The binder, an antibody Fv, covered a largely helical surface of a winged helix-turn-helix transcriptional regulator from Bacillota, along with adjoining loops. None of these binders was made or assayed, so all structures and outcomes are predictions.

Target sequence: MHLAEDAASSIHSQPGGIYSVGDIAVDVDRHEVTLAGKRVELTPKEFELLLAFVKNPGKVLTRDFLLDTIWGYDFYGDTRVVDVHVSHLRDKIEEDPVSPRYLKTVRGVGYKLECA

Starting design: VH: EVKLQESGPGLVAPSQSLSITCTVSGFSDDLNPVNWVRQPPGKGLEWLGMILAFGSTAYNSALKSRLSISKDNSKSQVFLKMNSLQTDDTARYYCARGDFPTPPLAMAYWGQGTSVTVSS VL: DIELTQSPASLAVSLGQRATISCRASKSVDTSYASRMFWYQQKPGQPPKLLIYLASKRASGVPDRFWGSGSGTDFTLNIHPVEEEDAATYYCQHAFQAPQTFGAGTKLEIK

Predicted starting complex, target first:
């Protein structure tokens, strides 16, 4: 038995950036989001928020991480903007926003997106 | 391994423009802002500005009229352009960014910096 | 702009003793979730190195003899016990609003 060598090390990342978690699909180039094949309309900030999560499935993203990543200093001193946008995103991607399947709260830390 | 590397012109004449490139490699994501910071010889640190993952910028208000930060994601490069240089713009110029799980605006990683001298 | 006033400008501390560095912000740097204060160490010829983020959390690889505390406008960096390699300049920095600003630095010498 010998170790097979991987000759595919020269393969670079595909352009076009299509990310999916469960039934959620995000097409970066087209700025399109579908849920089980059905288009979902997001604001620019909701799109960026969802994109941050689908690029990091299962990872807990802190409120400070999301604030810095998406808003930088454009939040007018109110960091609750993250929580508001998570709520708005849940209204659009969750069957039951108060019992979310995908976008979950990690109390005292932040949020994560995963396929339940 | 993670790396930031600045490259710039070294010597620039007064009133001319400065262009510096930061090449970013080895990070598992592209979500962190990239910051520009300078340090005159023997002096402290001055934040110049940043570019967010999705392209928005913020600048030091004292320098805003002379600064432009942009990026090319396909090359993993961030650019600093500064106009109307004077001798007090002589400094070491750094790019810096965070790395998950630290906050993005915590500058967990710094390049070695590139020295820029403004002299006739 | 938020001004950060560090004190002292320099200090000399014996090996094994405690160094305490203060940083005072001209306005609160607290969000609803955290104090947006950071500490860096810089040795000659090197870029700054992140020590403490969000006032009190140690960056990866930073020994537990470094710790930060404070909130609002008043912050401290403590080093105990001080070791030979701790000779450096220390900077506080806020990331509450643009522009991010740094303190003027505190030079720590081992006597």
């Amino acid at each position: 038995m010998h170790l097979a060598e991987d000759a595919a090390s020269s393969i670079h990342s595909q352009p076009g950036g299509i990310y999916s978690v469960g039934d959620i699909a995000v097409d970066v180039d087209r700025h399109e989001v579908t849920l089980a094949g059905k288009r979902v309309e997001l604001t620019p900030k909701e799109f960026e928020l969802l994109l941050a999560f689908v690029k990091n499935p299962g990872k807990v993203l802190t409120r400070d991480f999301l604030l810095d990543t998406i808003w930088g200093y454009d939040f007018y001193g109110d960091t609750r903007v993250v929580d508001v946008h998570v709520s708005h995103l849940r209204d659009k991607i969750e069957e039951d926003p108060v019992s979310p399947r995908y976008l979950k709260t990690v109390r005292g830390v932040g949020y994560k997106l995963e396929c339940a | 391994e993670v790396k930031l590397q600045e490259s710039g012109p070294g010597l620039v004449a007064p009133s001319q423009s400065l262009s510096i490139t930061c090449t970013v490699s080895g990070f598992s994501d592209d979500l962190n802002p990239v910051n520009w910071v300078r340090q005159p010889p023997g002096k402290g640190l001055e934040w110049l500005g940043m570019i967010l993952a999705f392209g928005s910028t913020a600048y030091n208000s004292a320098l805003k009229s002379r600064l432009s930060i942009s990026k090319d994601n396909s090359k993993s490069q961030v650019f600093l352009k500064m106009n109307s240089l004077q001798t007090d713009d002589t400094a070491r110029y750094y790019c810096a960014r965070g790395d998950f799980p630290t906050p993005p605006l915590a500058m967990a990683y710094w390049g070695q910096g590139t020295s820029v001298t403004v002299s006739s | 702009d938020i001004e950060l006033t560090q004190s002292p400008a320099s200090l000399a501390v014996s090996l094994g003793q405690r160094a305490t560095i203060s940083c005072r912000a001209s306005k609160s740097v607290d969000t609803s979730y955290a104090s947006r204060m950071f500490w860096y160490q810089q040795k000659p010829g090197q870029p700054p190195k992140l020590l403490i983020y969000l006032a009190s959390k140690r960056a990866s690889g930073v020994p537990d003899r470094f710790w930060g505390s404070g909130s609002g406008t008043d912050f401290t960096l403590n080093i105990h016990p001080v070791e030979e390699e701790d000779a450096a300049t220390y900077y506080c920095q806020h990331a509450f609003q643009a522009p991010q600003t740094f303190g003027a630095g505190t030079k720590l010498e081992i006597k």

H: and L: mark the binder's heavy and light chains, each numbered sequentially, and unprefixed residues are the target's. At the start, the heavy chain lay across Ala52, Phe65 and Thr69, the light chain reached Arg63, Asp64 and Thr79, and both met Asp68 and Tyr73. Each round mutated the running best, and mutations were carried forward only when predicted binding improved.

## Round 1

The pair H:F100Q/L:F96R weakened predicted binding. In CDR-H3, H:Phe100 had rested against Val60, Leu61 and Phe65, whereas the smaller, polar glutamine kept only Phe65. In CDR-L3, L:Arg96 grazed Tyr73 as the phenylalanine had. L:Tyr33 gained packing on Leu67 and a hydrogen bond to the Thr79 backbone, evidently too little to compensate.

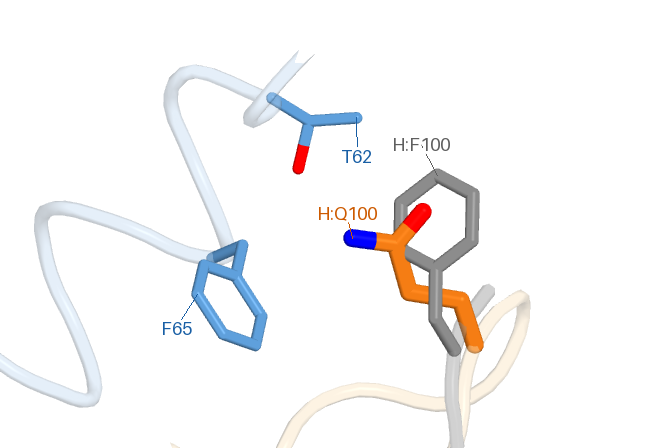
H:F100Q near Thr62 and Phe65, with the old binder laid onto the new pose (old side chain gray, new orange, target blue). The close-ups each come from a single predicted structure, whose polar contacts are dashed; the text goes by what most predictions agree on, which may be fewer bonds.

## Round 2

The binder was altered by H:N32P/H:F100Q, and its modelled grip tightened, making it the running best. The glutamine again kept only Phe65. In CDR-H1, H:Asn32 had brushed Phe65, and proline brushed Thr69 too. Proline may have stiffened the loop, though neither mutation was tried alone.

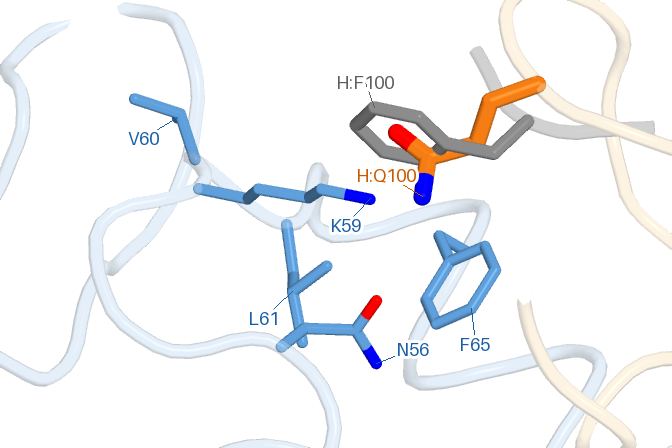
H:F100Q beside Lys59, Val60, Leu61 and Phe65.

## Round 3

The binder with H:A53N/L:F96R was predicted to underperform the running best. H:53, in CDR-H2, traded a faint contact with Thr69 for one with Lys55, while L:Arg96 skimmed Phe75 as well as Tyr73. H:Pro32 gained packing on Phe65, and H:Pro103 on Asp64, so the contacts did not explain the decline. Both pairs containing L:F96R had lost, hinting that a charge was unwelcome there.

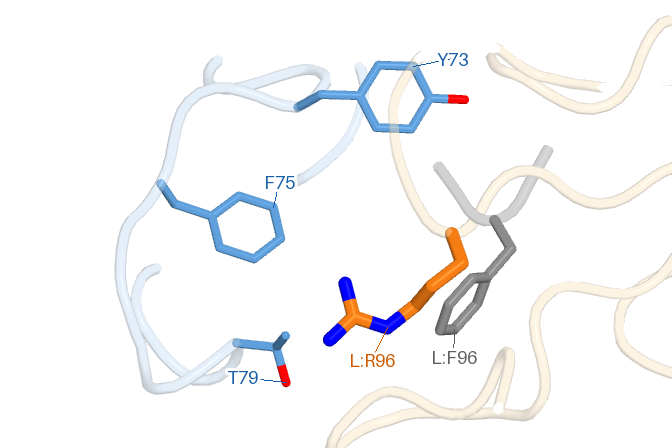
L:F96R near Tyr73, Phe75 and Thr79.

## Round 4

Modelling L:Q97L/L:A98W suggested poorer binding. In CDR-L3, the light touch of L:97 moved from Tyr73 to Phe75, and tryptophan lay against Tyr73 as L:Ala98 had. However, L:Gln100 lost its hydrogen bond and packing with Tyr73, and L:Tyr33 came off Thr79. The added bulk may have displaced these neighbours.

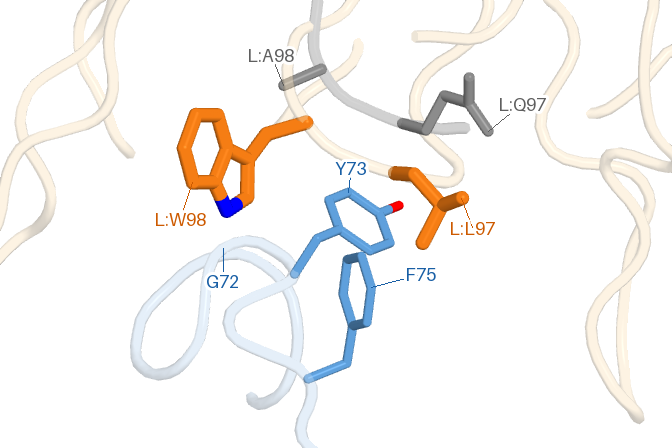
L:Q97L/L:A98W beside Gly72, Tyr73 and Phe75.

## Round 5

With H:P104K/L:Q97R in place, the running best remained by far the better predicted binder. The variant had no reliable pose. H:Pro104 had nestled against Phe65, Asp68 and Thr69, while L:Gln97 only grazed Tyr73. Losing the compact ring that shaped CDR-H3 was a plausible cause.

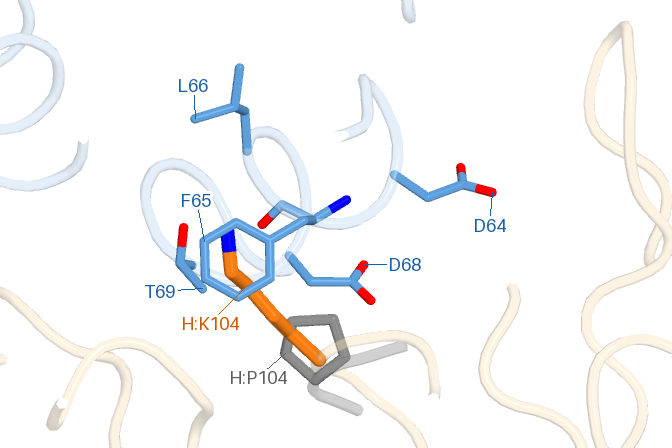
H:P104K laid onto the earlier design's pose, near Phe65, Asp68 and Thr69.

## Round 6

The pair H:D30Y/L:L54N left predicted binding about the same and was not kept. H:Asp30 had formed a salt bridge with Lys55, but tyrosine found no lasting partner. L:54, in CDR-L2, stayed at the fringe of Asp64. H:Leu31 let go of Phe65 and Thr69, which H:Pro32 and H:Pro33 respectively took up, perhaps offsetting the losses.

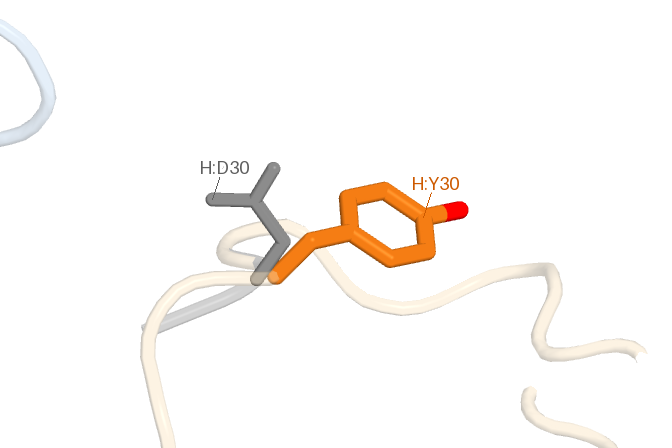
H:D30Y, with the old binder laid onto the new pose and no target residue near enough to draw.

## Round 7

The binder received H:F54L/H:P104I, and its predicted grip loosened greatly. H:Phe54 had spread across Glu48, Leu51 and Ile70, and H:Pro104 across Phe65, Asp68 and Thr69. The variant could not be placed with confidence. Both replacements were hydrophobic, suggesting that shape or rigidity mattered beyond greasiness.

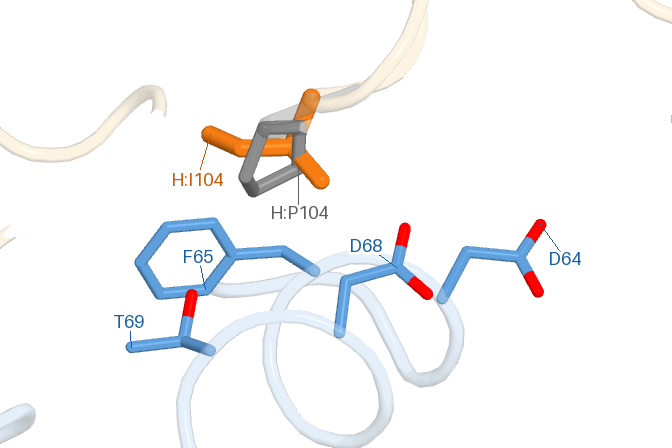
H:P104I near Asp64, Phe65, Asp68 and Thr69.

## Round 8

The binder with H:D30N/H:L52R fell far short of the running best in predicted binding, and its pose was uncertain. The mutations removed the charge facing Lys55 and the leucine lying on Trp71 and Gly72. Since round 6 had tolerated losing that salt bridge, the long, charged arginine was the likelier cause.

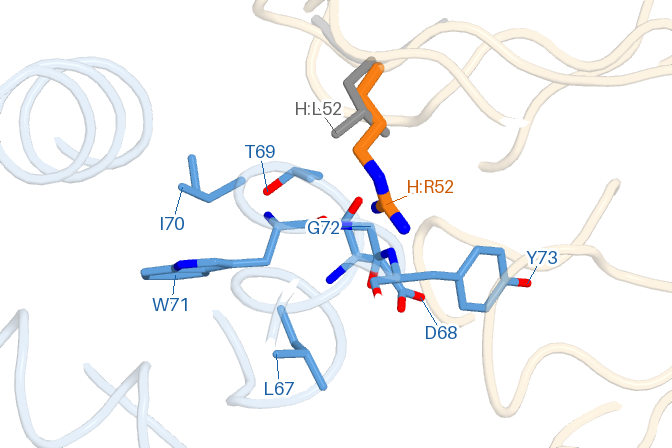
H:L52R laid onto the earlier design's pose, near Trp71, Gly72 and Tyr73.

## Round 9

Modelling H:M50R/H:L52F pointed to much poorer binding, with no dependable pose. In CDR-H2, H:Met50 had pressed on Tyr73, and H:Leu52 on Trp71 and Gly72. A charge and a rigid ring probably fitted badly where two aliphatic side chains had met the target's loop.

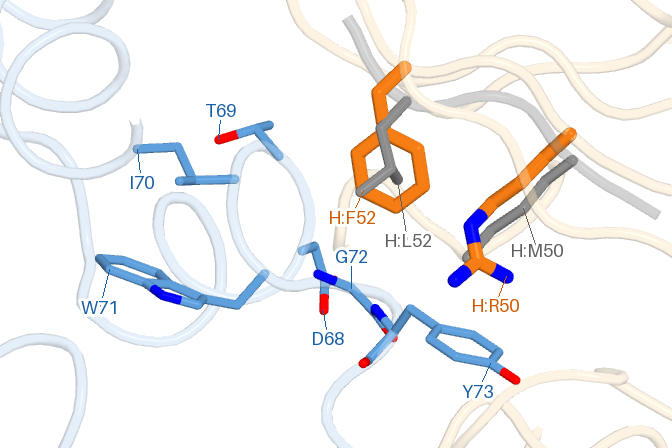
H:M50R/H:L52F near Trp71, Gly72 and Tyr73.

## Round 10

Against H:L31W/L:A98N, the running best was predicted to stay the stronger binder. H:Leu31 had touched Ala52, Lys55, Phe65 and Thr69, and tryptophan exchanged Phe65 for Leu51. L:Asn98 stayed on Tyr73. L:Ser32 gained a backbone hydrogen bond to Thr79, but H:Leu52 lost Gly72, possibly because the larger ring nudged the heavy chain.

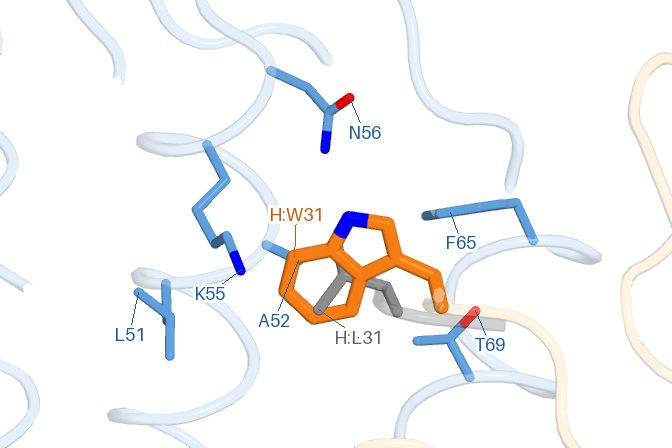
H:L31W among Leu51, Ala52, Lys55, Phe65 and Thr69.

## Round 11

The pair L:T31S/L:A34G improved predicted binding and became the running best. In CDR-L1, L:31 had no steady contact before or after, and glycine gave up alanine's faint touch on Asp64. L:Tyr33 gained packing on Asp64, but L:Arg36 lost its salt bridge there. Hydrogen bonds from L:Ser32 to Thr79 and from the H:Leu105 backbone to Asp68 also disappeared. The contacts did not account for the gain, though smaller residues may have let the loop settle.

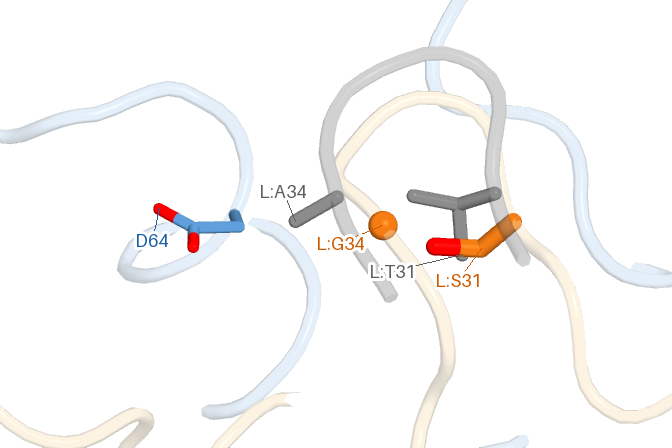
L:T31S/L:A34G near Asp64.

## Round 12

The binder was changed by H:P33N/H:L52W, and its computed hold weakened sharply. H:33 still skimmed Asp68 and Thr69. Unlike leucine, H:Trp52 missed Trp71, lying on Thr69, Gly72 and Tyr73 and hydrogen bonding to the Asp68 backbone. The pose shifted, and CDR-H1 gained contacts with Lys55 and Lys59, but H:Met50 and L:Gln100 lost their packing on Tyr73. As with arginine and phenylalanine, H:52 seemed short of room.

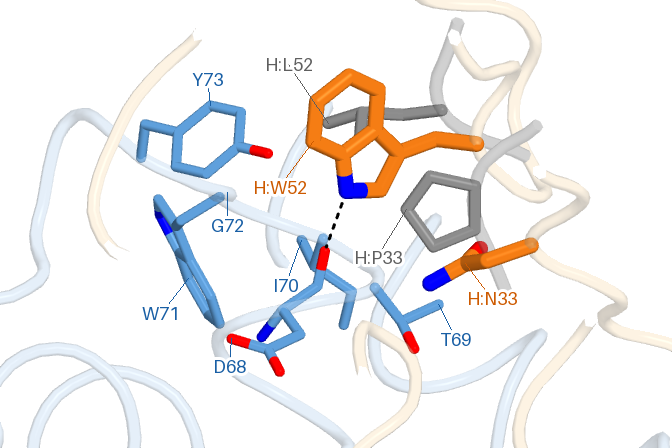
H:P33N/H:L52W beside Asp68, Thr69, Trp71, Gly72 and Tyr73.

## Round 13

The binder with H:L105M/L:A95V was predicted to outbind the running best and replaced it. In CDR-H3, methionine kept leucine's contacts with Asp68 and Tyr73 and added Gly72. In CDR-L3, L:Ala95 had only grazed Tyr73, whereas valine's backbone hydrogen bonded to it. Either the flexible methionine or the new bond could have improved the fit around this loop.

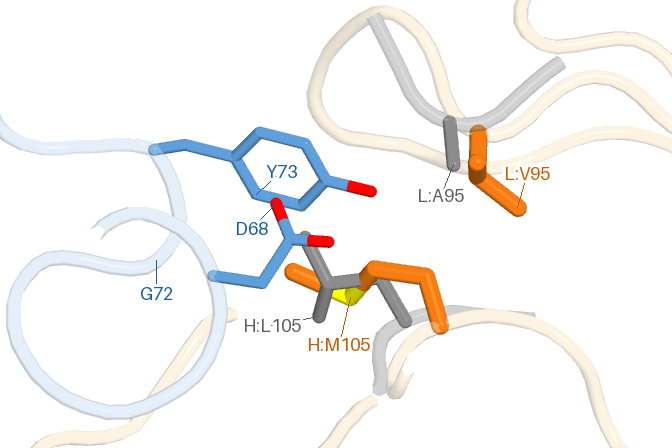
H:L105M/L:A95V beside Asp68, Gly72 and Tyr73.

## Round 14

Modelling L:Y33Q/L:A98W indicated far weaker binding. L:Tyr33 had spanned Arg63, Asp64 and Thr79, while glutamine held only Asp64, albeit with a hydrogen bond. L:Trp98 stayed against Tyr73, but the pose moved. One polar bond seemed a poor substitute for the ring's reach, though the tryptophan may have shared the blame.

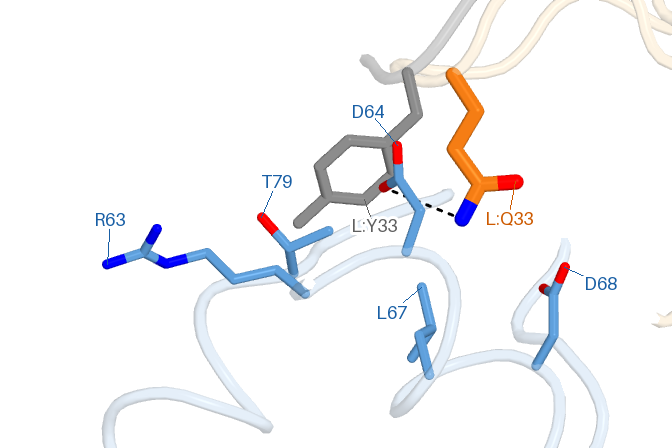
L:Y33Q near Arg63, Asp64 and Thr79.

## Round 15

When L:Y33W/L:A98V went in, the running best remained the better predicted binder. Tryptophan kept Asp64 but lost Arg63 and Thr79, and valine met Tyr73 as alanine had. Being aromatic was apparently not enough for L:33 to bridge all three residues.

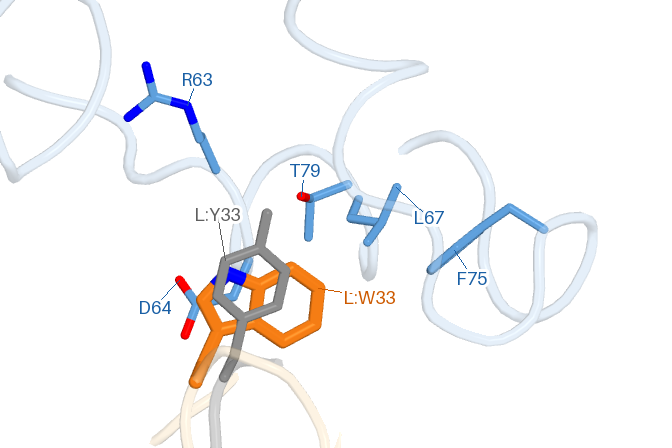
L:Y33W near Arg63, Asp64 and Thr79.

## Round 16

The pair H:P32W/L:A98G greatly worsened predicted binding. H:Trp32 leaned on Phe65, where proline had just brushed Thr69, and L:Gly98 only skimmed Tyr73 and Tyr76. H:Met105 reached Tyr76 and L:Ser31 reached Gly77. However, H:Leu31 lost Thr69, L:Tyr33 lost Arg63, and L:Val95 lost its bond to Tyr73. Both loops may have become less well ordered.

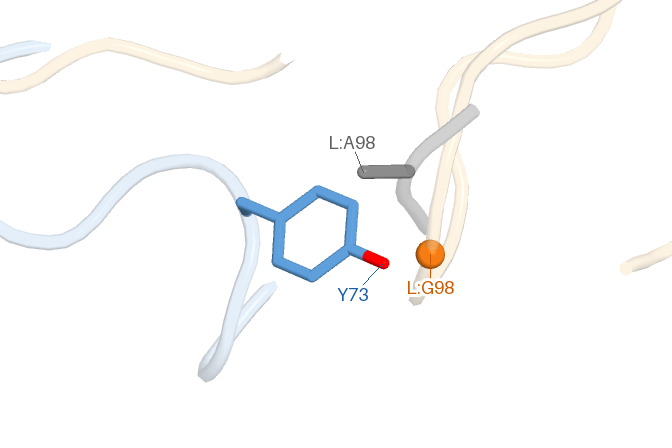
L:A98G near Tyr73, with the old binder laid onto the new pose.

## What the predictions favored

The best design overall came from round 13 and carried H:N32P/H:F100Q/H:L105M/L:T31S/L:A34G/L:A95V. It was predicted to bind far better than the start, with a confidently modelled interface.

Final design: VH: EVKLQESGPGLVAPSQSLSITCTVSGFSDDLPPVNWVRQPPGKGLEWLGMILAFGSTAYNSALKSRLSISKDNSKSQVFLKMNSLQTDDTARYYCARGDQPTPPMAMAYWGQGTSVTVSS VL: DIELTQSPASLAVSLGQRATISCRASKSVDSSYGSRMFWYQQKPGQPPKLLIYLASKRASGVPDRFWGSGSGTDFTLNIHPVEEEDAATYYCQHVFQAPQTFGAGTKLEIK

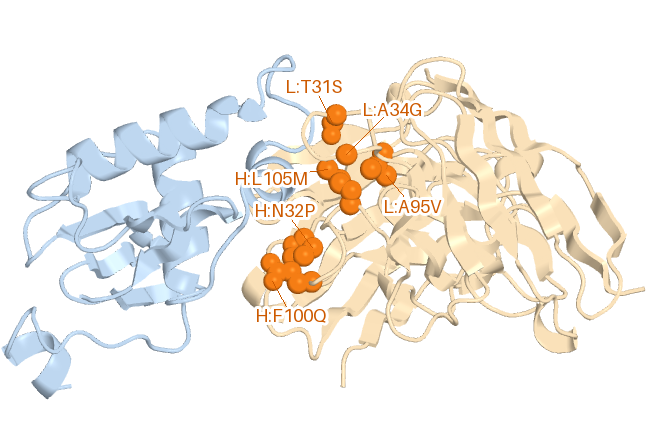
The whole final complex, with the target pale blue, the binder pale orange and side chains that differ from the start as orange spheres.

Because mutations came in pairs, preferences at single positions remained inferences. Around Trp71, Gly72 and Tyr73, the predictions favored moderately sized aliphatic side chains: H:Met50, H:Leu52, H:Met105 and L:Ala98. Hydrogen bonds from L:Gln100 and the L:Val95 backbone completed the hold on Tyr73.

On the helices, they favored compact H:Leu31 and H:Pro104 against Phe65 and Thr69, with H:Pro32 alongside. Aromatic rings suited H:Phe54, over Leu51 and Ile70, and L:Tyr33, across Arg63, Asp64 and Thr79, with small residues nearby at L:31 and L:34. At the edge, H:Gln100 hydrogen bonded to Lys59. L:Arg36 paired with Asp68 and H:Asp30 with Lys55, although the latter bridge seemed dispensable.

The predictions argued against enlarging H:31 or H:52, against replacing H:Pro104, L:Tyr33 or L:Ala98, and against adding positive charge near Tyr73.